Researcher: The target is a JAB domain-containing protein from a Candidatus Lokiarchaeota archaeon: MKVEKDIILVLPEKIVAELKECNRNAAPTEACGLVFGDIKKIETAKDDVQIHYIGKQFYCLKSNIESYGSFALIEDSDKYFEIHQDAVYNRQLRMISIFHSHPVPPYPSSIDIGNMRYLDEDIGKKRNPFKNQIWTIMDMSTEEINGFIYYNKELLQVDLQIKNK

The starting binder is a nanobody, numbered sequentially along its chain: QVQLQESGGGLVQAGGSLRLSCAASGSISGIYPTGWYRQAPGKQRELLASISTFGYTNYADSVKDRFTISRDNAKNTVYLQINSLKPEDTAVYYCNSLIYDEGGFLQRYWGQGTQVTVSS

Structure prediction before any mutation:
């Protein structure tokens, strides 16, 4: 797996605890959810730029393979609107990461990679609002977390920083 | 302005088939989940089939194996193929989509409905 050192997923310890709780409450099924926050360019040295995906709010979704990697199925739309109202309208945040857990090591499955590739495509002339999302993947048993982004037809692992803020 | 428009309803003999269409138009961004519903007189509106942003499908048990939902992203159209129709399938059929507009606002849109009438 190629690593992209200039893209950083920053998760406060509070958010990591919420990811773990979501994982544990979904067992024995896979958990899923959405992380909202900010994306900032940080200049660290002359001509060096990092892009920080900074998590600020997490919303646990009920486990469902058909809501996997998307906000909601139509049947869950009230919860989806509540999340959107809270994160975007009330808190002025944007979606930065799609979270789910696996019974295997915290790496994307072939299904995940297919979904990432599908979301990276420019379908017609319309923008895909899920493009350039970090996929936060947790091992259901160890609760180890990794982040991935699909960019320029390439799957990259991003750097994860857990902060006590 | 985003609009959804259903088409493809009509009168059909029992055992027949129809293909319903839900076309989205206006200033829309991205791909979107869609559900097909129906409502018969005196009954609650029920969800029949849905297709997620990723193209995953879900079906109500009552129509599993007879109905098929699909999507053509290039045409911003979602279809419902309804086969082996029975008189109890007679209803107004609606589509509903969750769509981000160009300003990034998420909205729920309903079509006006299309009548399906199945004669015995």
């Amino acid at each position: 797996m190629k690593v992209e050192k200039d893209i950083i997923l920053v998760l406060p310890e509070k958010i990591v605890a919420e990811l773990k709780e979501c994982n544990r409450n979904a067992a024995p099924t896979e958990a899923c959810g959405l992380v909202f926050g900010d994306i900032k360019k940080i200049e660290t040295a002359k001509d060096d730029v990092q892009i920080h995906y900074i998590g600020k709010q997490f919303y646990c979704l009920k486990s469902n393979i058909e809501s996997y990697g998307s906000f909601a199925l139509i049947e869950d739309s009230d919860k989806y609107f509540e999340i959107h109202q809270d994160a975007v309208y009330n808190r002025q945040l944007r979606m930065i990461s799609i979270f789910h857990s696996h019974p295997v090591p915290p790496y994307p499955s072939s299904i995940d990679i297919g979904n990432m590739r599908y979301l990276d495509e420019d379908i017609g002339k319309k923008r895909n609002p899920f493009k350039n999302q970090i996929w936060t993947i947790m091992d259901m048993s160890t609760e180890e977390i990794n982040g991935f982004i699909y960019y320029n037809k390439e799957l990259l692992q991003v750097d994860l920083q857990i902060k006590n803020k | 302005q985003v609009q959804l428009q259903e088409s493809g309803g009509g009168l059909v003999q029992a055992g027949g088939s129809l293909r319903l269409s839900c076309a989205a138009s206006g200033s829309i961004s991205g791909i979107y989940p869609t559900g097909w519903y129906r409502q018969a007189p005196g009954k609650q509106r029920e969800l029949l089939a849905s297709i997620s942003t990723f193209g995953y499908t879900n079906y109500a048990d009552s129509v599993k194996d007879r109905f098929t939902i699909s999507r053509d992203n290039a045409k911003n159209t979602v279809y419902l193929q309804i086969n082996s129709l029975k008189p109890e399938d007679t209803a107004v059929y609606y589509c509903n989509s969750l769509i981000y507009d160009e300003g990034g606002f998420l909205q729920r849109y309903w079509g006006q409905g299309t009548q399906v009438t199945v004669s015995s």

Which site is involved?

Modeller: A largely helical surface of the target, spanning Phe71 to Tyr89 and Asn115 to Ile123, plus the loop from Lys126 to Phe130. All structures and outcomes here are computed predictions, and none comes from an assay. The starting binder, which cannot be placed reliably on the target, is our first reference, the best design so far against which a mutant is judged.

Researcher: What does tyrosine in place of Phe105, in the binder's CDR3, do?

Modeller: It is predicted to be tolerated, with no real change. The mutation adds only a hydroxyl, and the binder's position stays uncertain. We keep the reference.

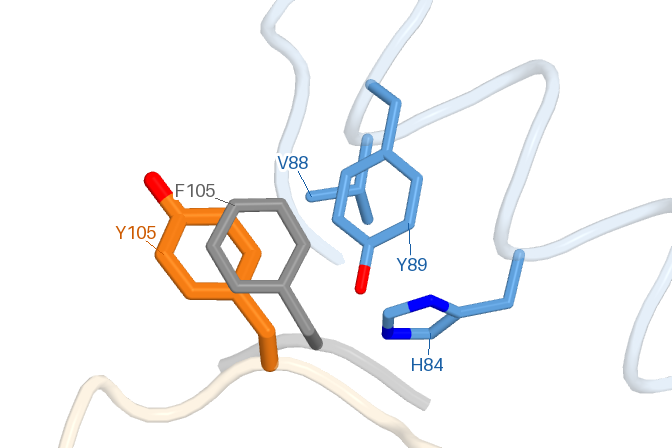
Tyrosine in place of Phe105, with the old side chain gray, the new one orange, and target His84, Val88 and Tyr89 blue. In every panel, a dashed line is a polar contact in that particular model; the text counts only contacts that most of the models share.

Researcher: And asparagine in place of Arg108, also in CDR3?

Modeller: The predicted effect is negative. A long, positive side chain becomes short and neutral, but neither design has dependable contacts to explain the drop.

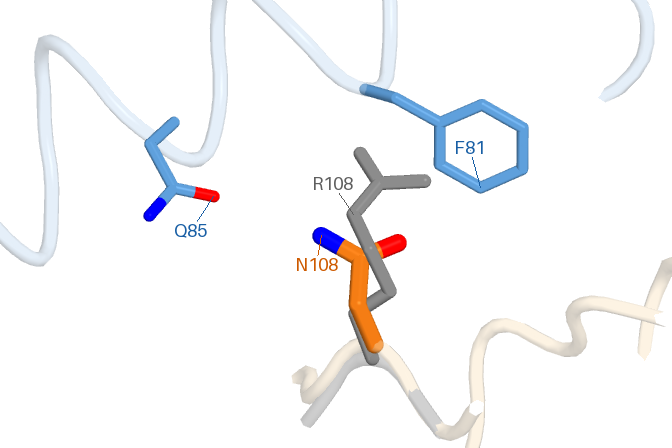
Asparagine in place of Arg108 with target Phe81 and Gln85, the old binder overlaid on the new pose.

Researcher: What about lysine in place of Phe54, in CDR2?

Modeller: That is predicted to be damaging. It trades an aromatic ring for a flexible, charged chain, and the placement remains unresolved.

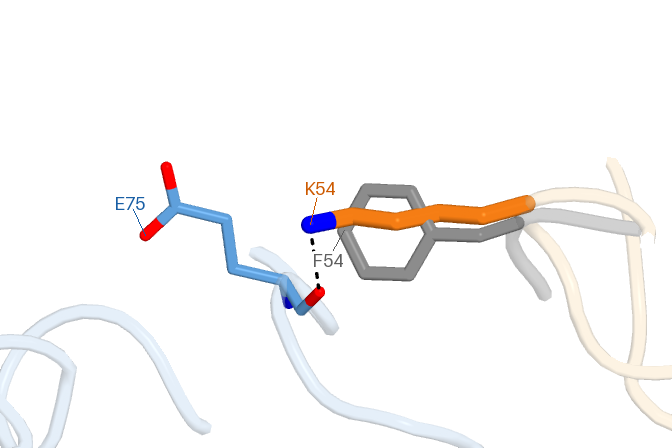
Lysine in place of Phe54 with target Glu75, the old binder overlaid on the new pose.

Researcher: And asparagine in place of Phe54?

Modeller: Again the predicted effect is negative, with no trustworthy pose. Since charged and neutral polar replacements both fare worse, this position may prefer a hydrophobic side chain.

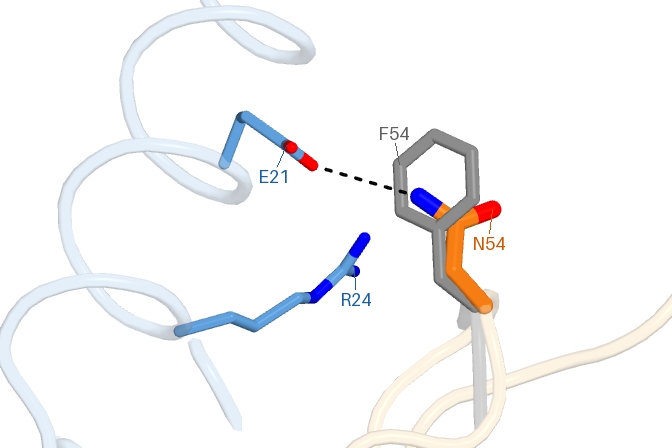
Asparagine in place of Phe54 with target Glu21 and Arg24, the old binder overlaid on the new pose.

Researcher: How about valine in place of Tyr100 with proline in place of Leu106, both in CDR3?

Modeller: The pair is predicted to be damaging. Valine removes a ring and proline constrains the backbone, but without a settled pose or separate mutants, neither can be singled out.

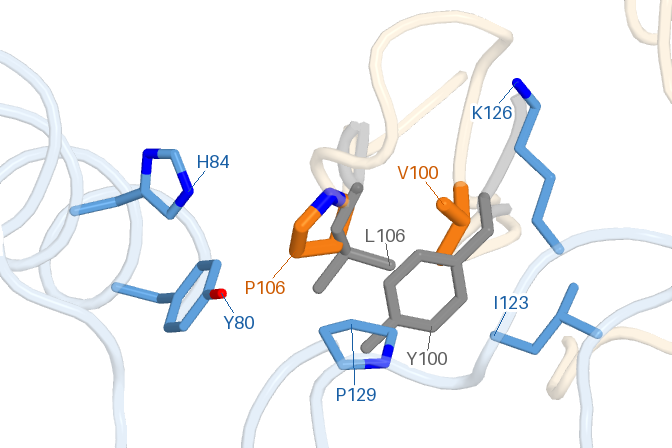
Valine in place of Tyr100 and proline in place of Leu106 with target Tyr80, His84 and Pro129, the old binder overlaid on the new pose.

Researcher: What of arginine in place of Leu98, in CDR3?

Modeller: Its predicted effect is negative. Charge replaces a hydrophobic side chain, though there is no reliable interface to show why that hurts. The starting binder remains the reference.

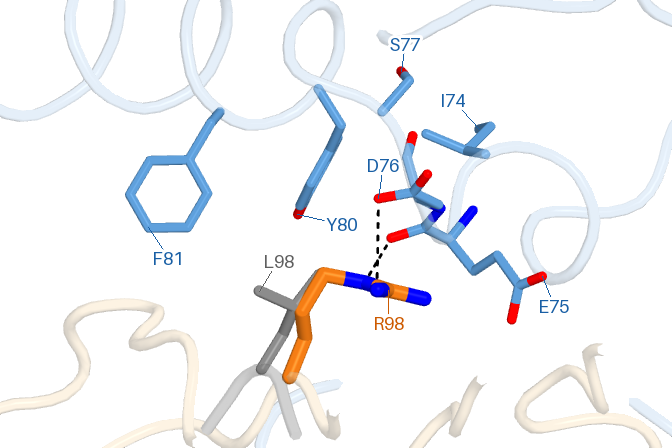
Arginine in place of Leu98, with target Glu75, Ser77 and Phe81.

Researcher: And leucine in place of Gly104, in CDR3?

Modeller: This is predicted to be advantageous. The binder now takes a defined position, with its Leu104 against target Arg127 and Pro129. Unlike glycine, leucine can cover a proline ring and the hydrocarbon part of arginine, and it may also steady the loop. This mutant becomes the reference.

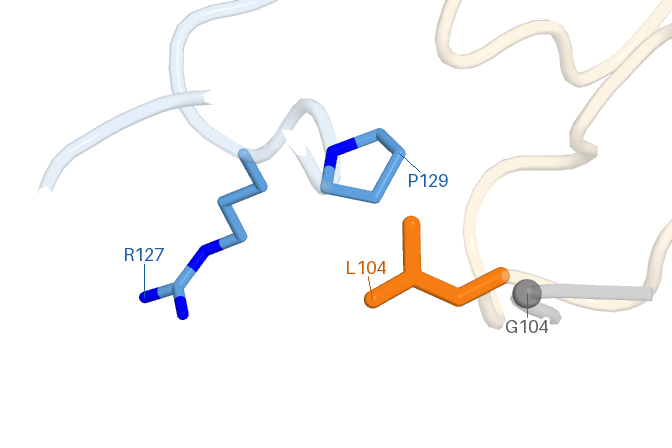
Leucine in place of Gly104, with target Arg127 and Pro129.

Researcher: What happens with arginine in place of Ser52, in CDR2?

Modeller: The predicted effect is negative. The serine only grazes target Leu73, whereas arginine lies against target Glu75. The opposite charges look compatible, so the contacts leave the loss unexplained; arginine may simply be too bulky. Serine stays.

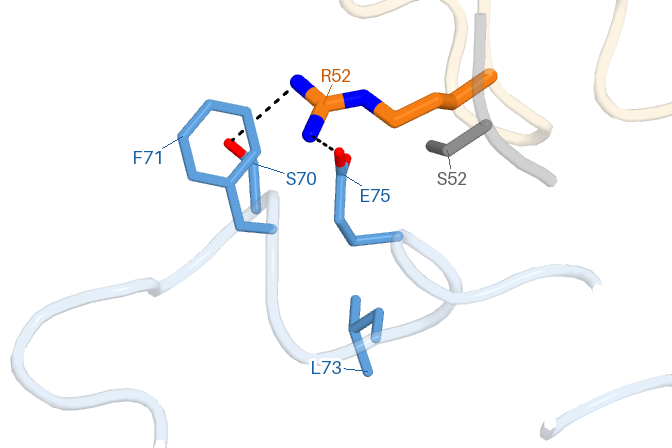
Arginine in place of Ser52, with target Phe71, Leu73 and Glu75.

Researcher: And tyrosine in place of Leu106, in CDR3?

Modeller: It is predicted to be severely damaging. The leucine nestles against target Tyr80, Phe81 and His84, with its backbone hydrogen-bonded to target Tyr89. With tyrosine, the binder no longer has a dependable pose. A larger, rigid ring probably cannot fit among those target rings.

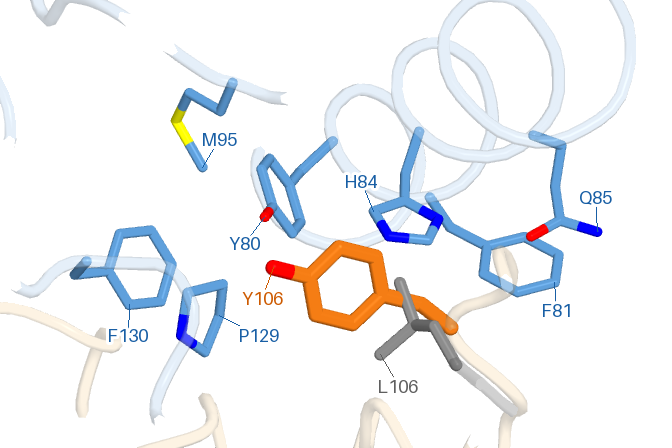
Tyrosine in place of Leu106 with target Tyr80, Phe81 and His84, the mutant overlaid on the reference pose.

Researcher: What about histidine in place of Phe54, in CDR2?

Modeller: The predicted effect is strongly negative. The phenylalanine rests on target Leu119 and Trp135, while the histidine mutant cannot be placed with confidence. Histidine keeps a ring but is more polar, which suggests that hydrophobicity matters here, as with lysine and asparagine.

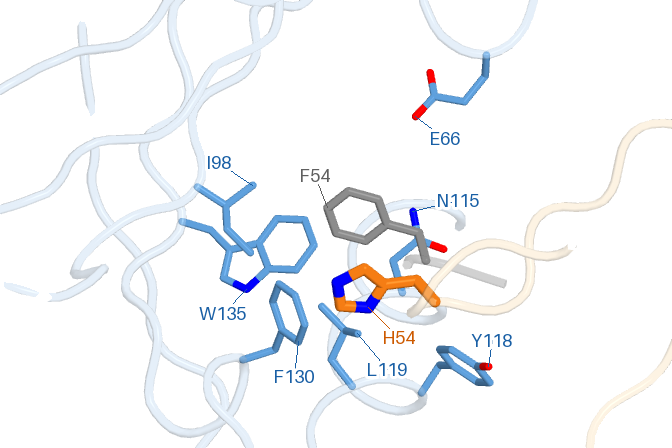
Histidine in place of Phe54 with target Leu119, Phe130 and Trp135, the mutant overlaid on the reference pose.

Researcher: How does phenylalanine in place of Pro33, in CDR1, fare?

Modeller: Its predicted effect is positive. Both residues touch target Ser77, but the pose shifts. Binder Tyr32, Phe54 and Tyr56 gain contacts with target Tyr80, Phe130 and Phe71, respectively. Meanwhile binder Tyr100, Leu106 and Arg108 lose their hydrogen bonds to target His84, Tyr89 and Ser77. Removing proline may let the binder settle into better aromatic packing. This is the new reference.

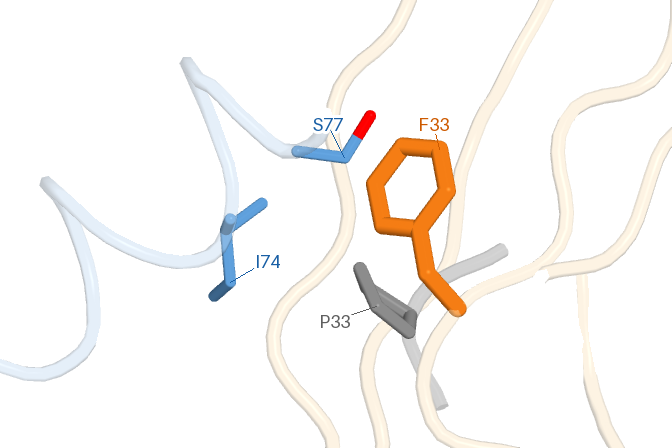
Phenylalanine in place of Pro33, with target Ile74 and Ser77.

Researcher: And isoleucine in place of Thr53 with leucine in place of Phe54, both in CDR2?

Modeller: Together they are predicted to be advantageous. Thr53 touches target Phe130 and makes a backbone hydrogen bond to target Tyr118; isoleucine gives up that bond but reaches target Leu119 and Ile123 as well. Position 54 keeps target Leu119 and exchanges Phe130 for Phe71 and Asn115. Binder Asn73, in the framework, also gains a hydrogen bond to Tyr118. The aliphatic side chains seem to suit this mostly hydrophobic patch, though the credit cannot be divided. Both are carried forward.

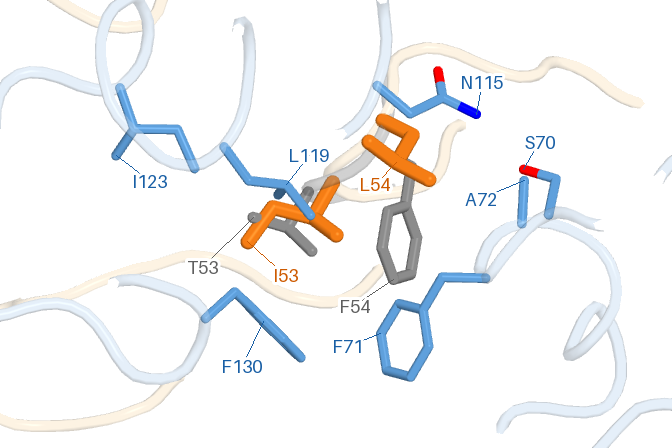
Isoleucine in place of Thr53 and leucine in place of Phe54, with target Phe71, Leu119, Ile123 and Phe130.

Researcher: What about phenylalanine in place of Leu54, with arginine in place of Leu104?

Modeller: That combination is predicted to be damaging. Position 54 trades target Asn115 for Phe130. Arg104 makes a backbone hydrogen bond to target His84 but abandons the leucine's contacts with target Arg127 and Pro129. Binder Ile53 also loses target Leu119, and binder Asn73 its bond to target Tyr118. Poorer packing at either position could be responsible, and both leucines stay.

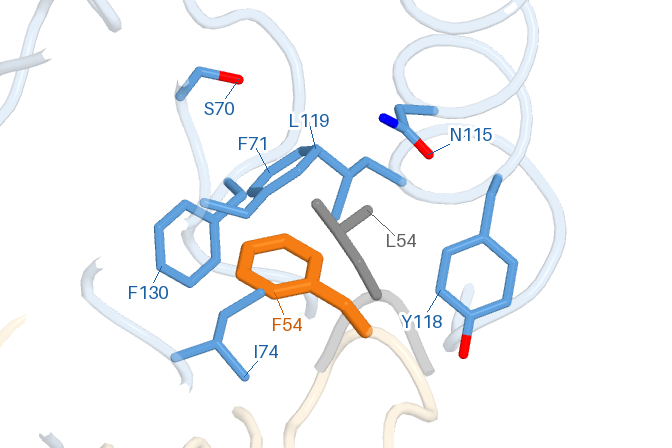
Phenylalanine in place of Leu54, with target Phe71, Asn115, Leu119 and Phe130.

Researcher: And valine in place of Gly30, in CDR1?

Modeller: The predicted effect is positive. Glycine has no lasting contact, while valine meets target Ile123 and Pro129, plausibly extending the hydrophobic interface. Binder Leu54 also reaches target Ile74. Target Tyr118 gains a hydrogen bond from the backbone of binder Ile53 and loses one from binder Arg71. The valine mutant takes over as the reference.

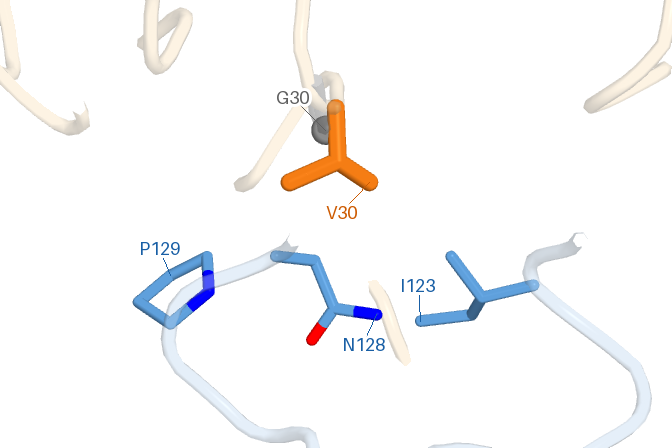
Valine in place of Gly30, with target Ile123, Asn128 and Pro129.

Researcher: What follows from asparagine in place of Leu54 with glutamine in place of Phe105?

Modeller: These are predicted to be damaging together. Leu54 fits against target Ile74, Asn115, Tyr118 and Leu119, whereas asparagine only brushes that area. Phe105 covers target Val88 and Tyr89, while glutamine finds no steady partner. Binder Tyr56 loses target Phe71, and binder Gln107 its hydrogen bond to Tyr89, although binder Arg108 gains one to target Ser77. Both amides probably shed useful hydrophobic contact, but their shares are unknown. Neither is kept.

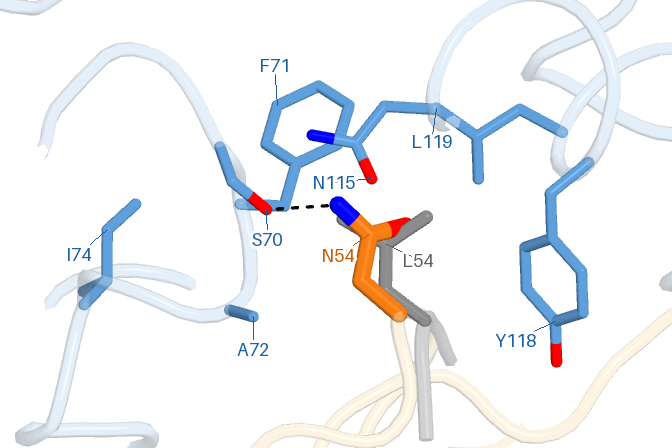
Asparagine in place of Leu54, with target Ile74, Asn115, Tyr118 and Leu119.

Researcher: And phenylalanine in place of Tyr32, in CDR1?

Modeller: It is predicted to be tolerated, leaving things about level. The ring still lies against target Tyr80 and Phe130, but the hydrogen bond to the backbone of target Leu73 goes. So do the contacts of binder Tyr56 with target Phe71 and binder Gln107 with target Tyr89. The hydroxyl appears dispensable, but the reference keeps tyrosine.

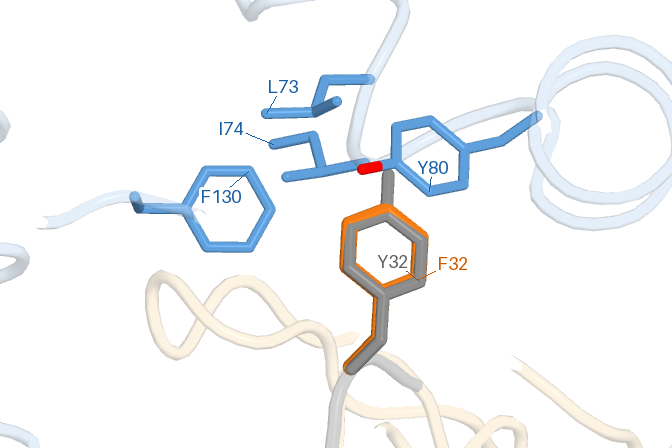
Phenylalanine in place of Tyr32, with target Leu73, Tyr80 and Phe130.

Researcher: What about serine in place of Phe33, in CDR1?

Modeller: The predicted effect is roughly neutral. Serine only skims target Ser77, where phenylalanine makes fuller contact. Binder Arg71 and Arg108 gain hydrogen bonds to target Tyr118 and Ser77, while binder Ile53, Phe105 and Gln107 lose their links to target Tyr118, Val88 and Tyr89, respectively. The earlier gain here may therefore owe more to removing proline than to adding a ring. The reference stands.

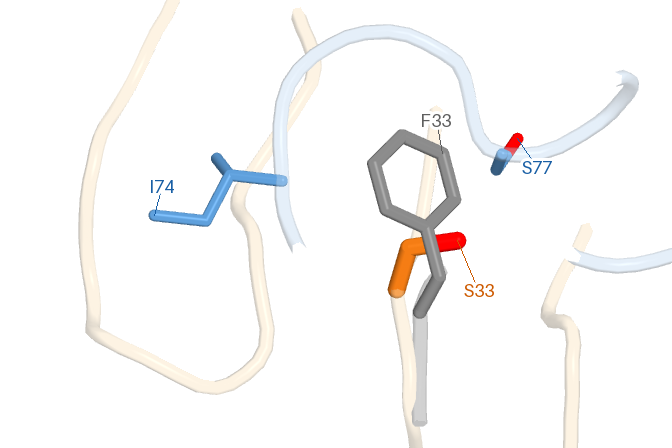
Serine in place of Phe33, with target Ile74 and Ser77.

Researcher: And histidine in place of Ser29, in CDR1, with alanine in place of Leu106, in CDR3?

Modeller: Their predicted effect is negative. Histidine keeps the serine's hydrogen bond to the backbone of target Arg127 and adds contact with target Lys126. Alanine retains target His84 and adds a backbone bond to target Tyr89, but loses the leucine's contacts with target Tyr80 and Phe81. Other contacts rearrange, with binder Ile53 losing target Leu119 and binder Leu54 losing target Asn115. Alanine may underfill the space that tyrosine seemed to crowd, though histidine could contribute. Neither is kept.

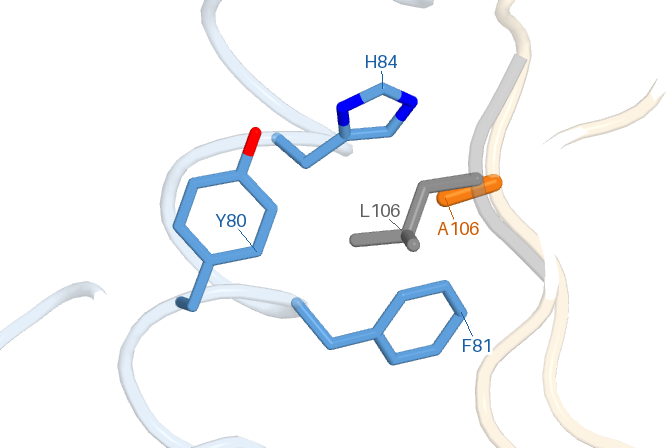
Alanine in place of Leu106, with target Tyr80, Phe81 and His84.

Researcher: Which design is best overall?

Modeller: The one carrying Val30, Phe33, Ile53, Leu54 and Leu104. It is predicted to be far better than the start and has a confidently modelled interface: QVQLQESGGGLVQAGGSLRLSCAASGSISVIYFTGWYRQAPGKQRELLASISILGYTNYADSVKDRFTISRDNAKNTVYLQINSLKPEDTAVYYCNSLIYDEGLFLQRYWGQGTQVTVSS

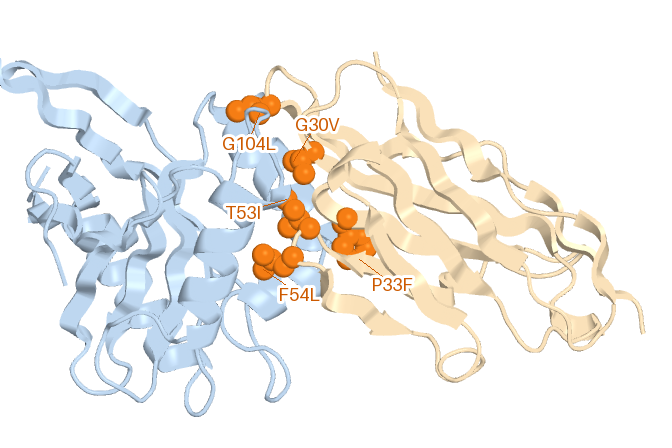
The whole final complex, with the target pale blue, the binder pale orange and the side chains that differ from the start as orange spheres.

Researcher: What does this target want from a binder?

Modeller: The predictions favor hydrophobic side chains of suitable size across all three CDRs. Binder Val30 and Leu104 cover the target loop around Pro129, and each does better than glycine. Binder Ile53 and Leu54 occupy the patch around target Leu119. Binder Leu106 fits among target Tyr80, Phe81 and His84, supported by binder Leu98 and Tyr100, while binder Phe105 covers target Val88 and Tyr89. Binder position 32 works with either aromatic ring tried, and position 33 with phenylalanine or serine.

Polar contacts complete the modelled interface, including binder Ser29 with the backbone of target Arg127, binder Asn73 with target Tyr118, and a salt bridge from binder Arg108 to target Asp78.

In the binder, the predictions argue against polar or charged residues at 54, tyrosine at 106, arginine at 52 or 98, asparagine at 108 and proline at 33. Overall, they favor well-fitted hydrophobic packing over extra hydrogen bonds.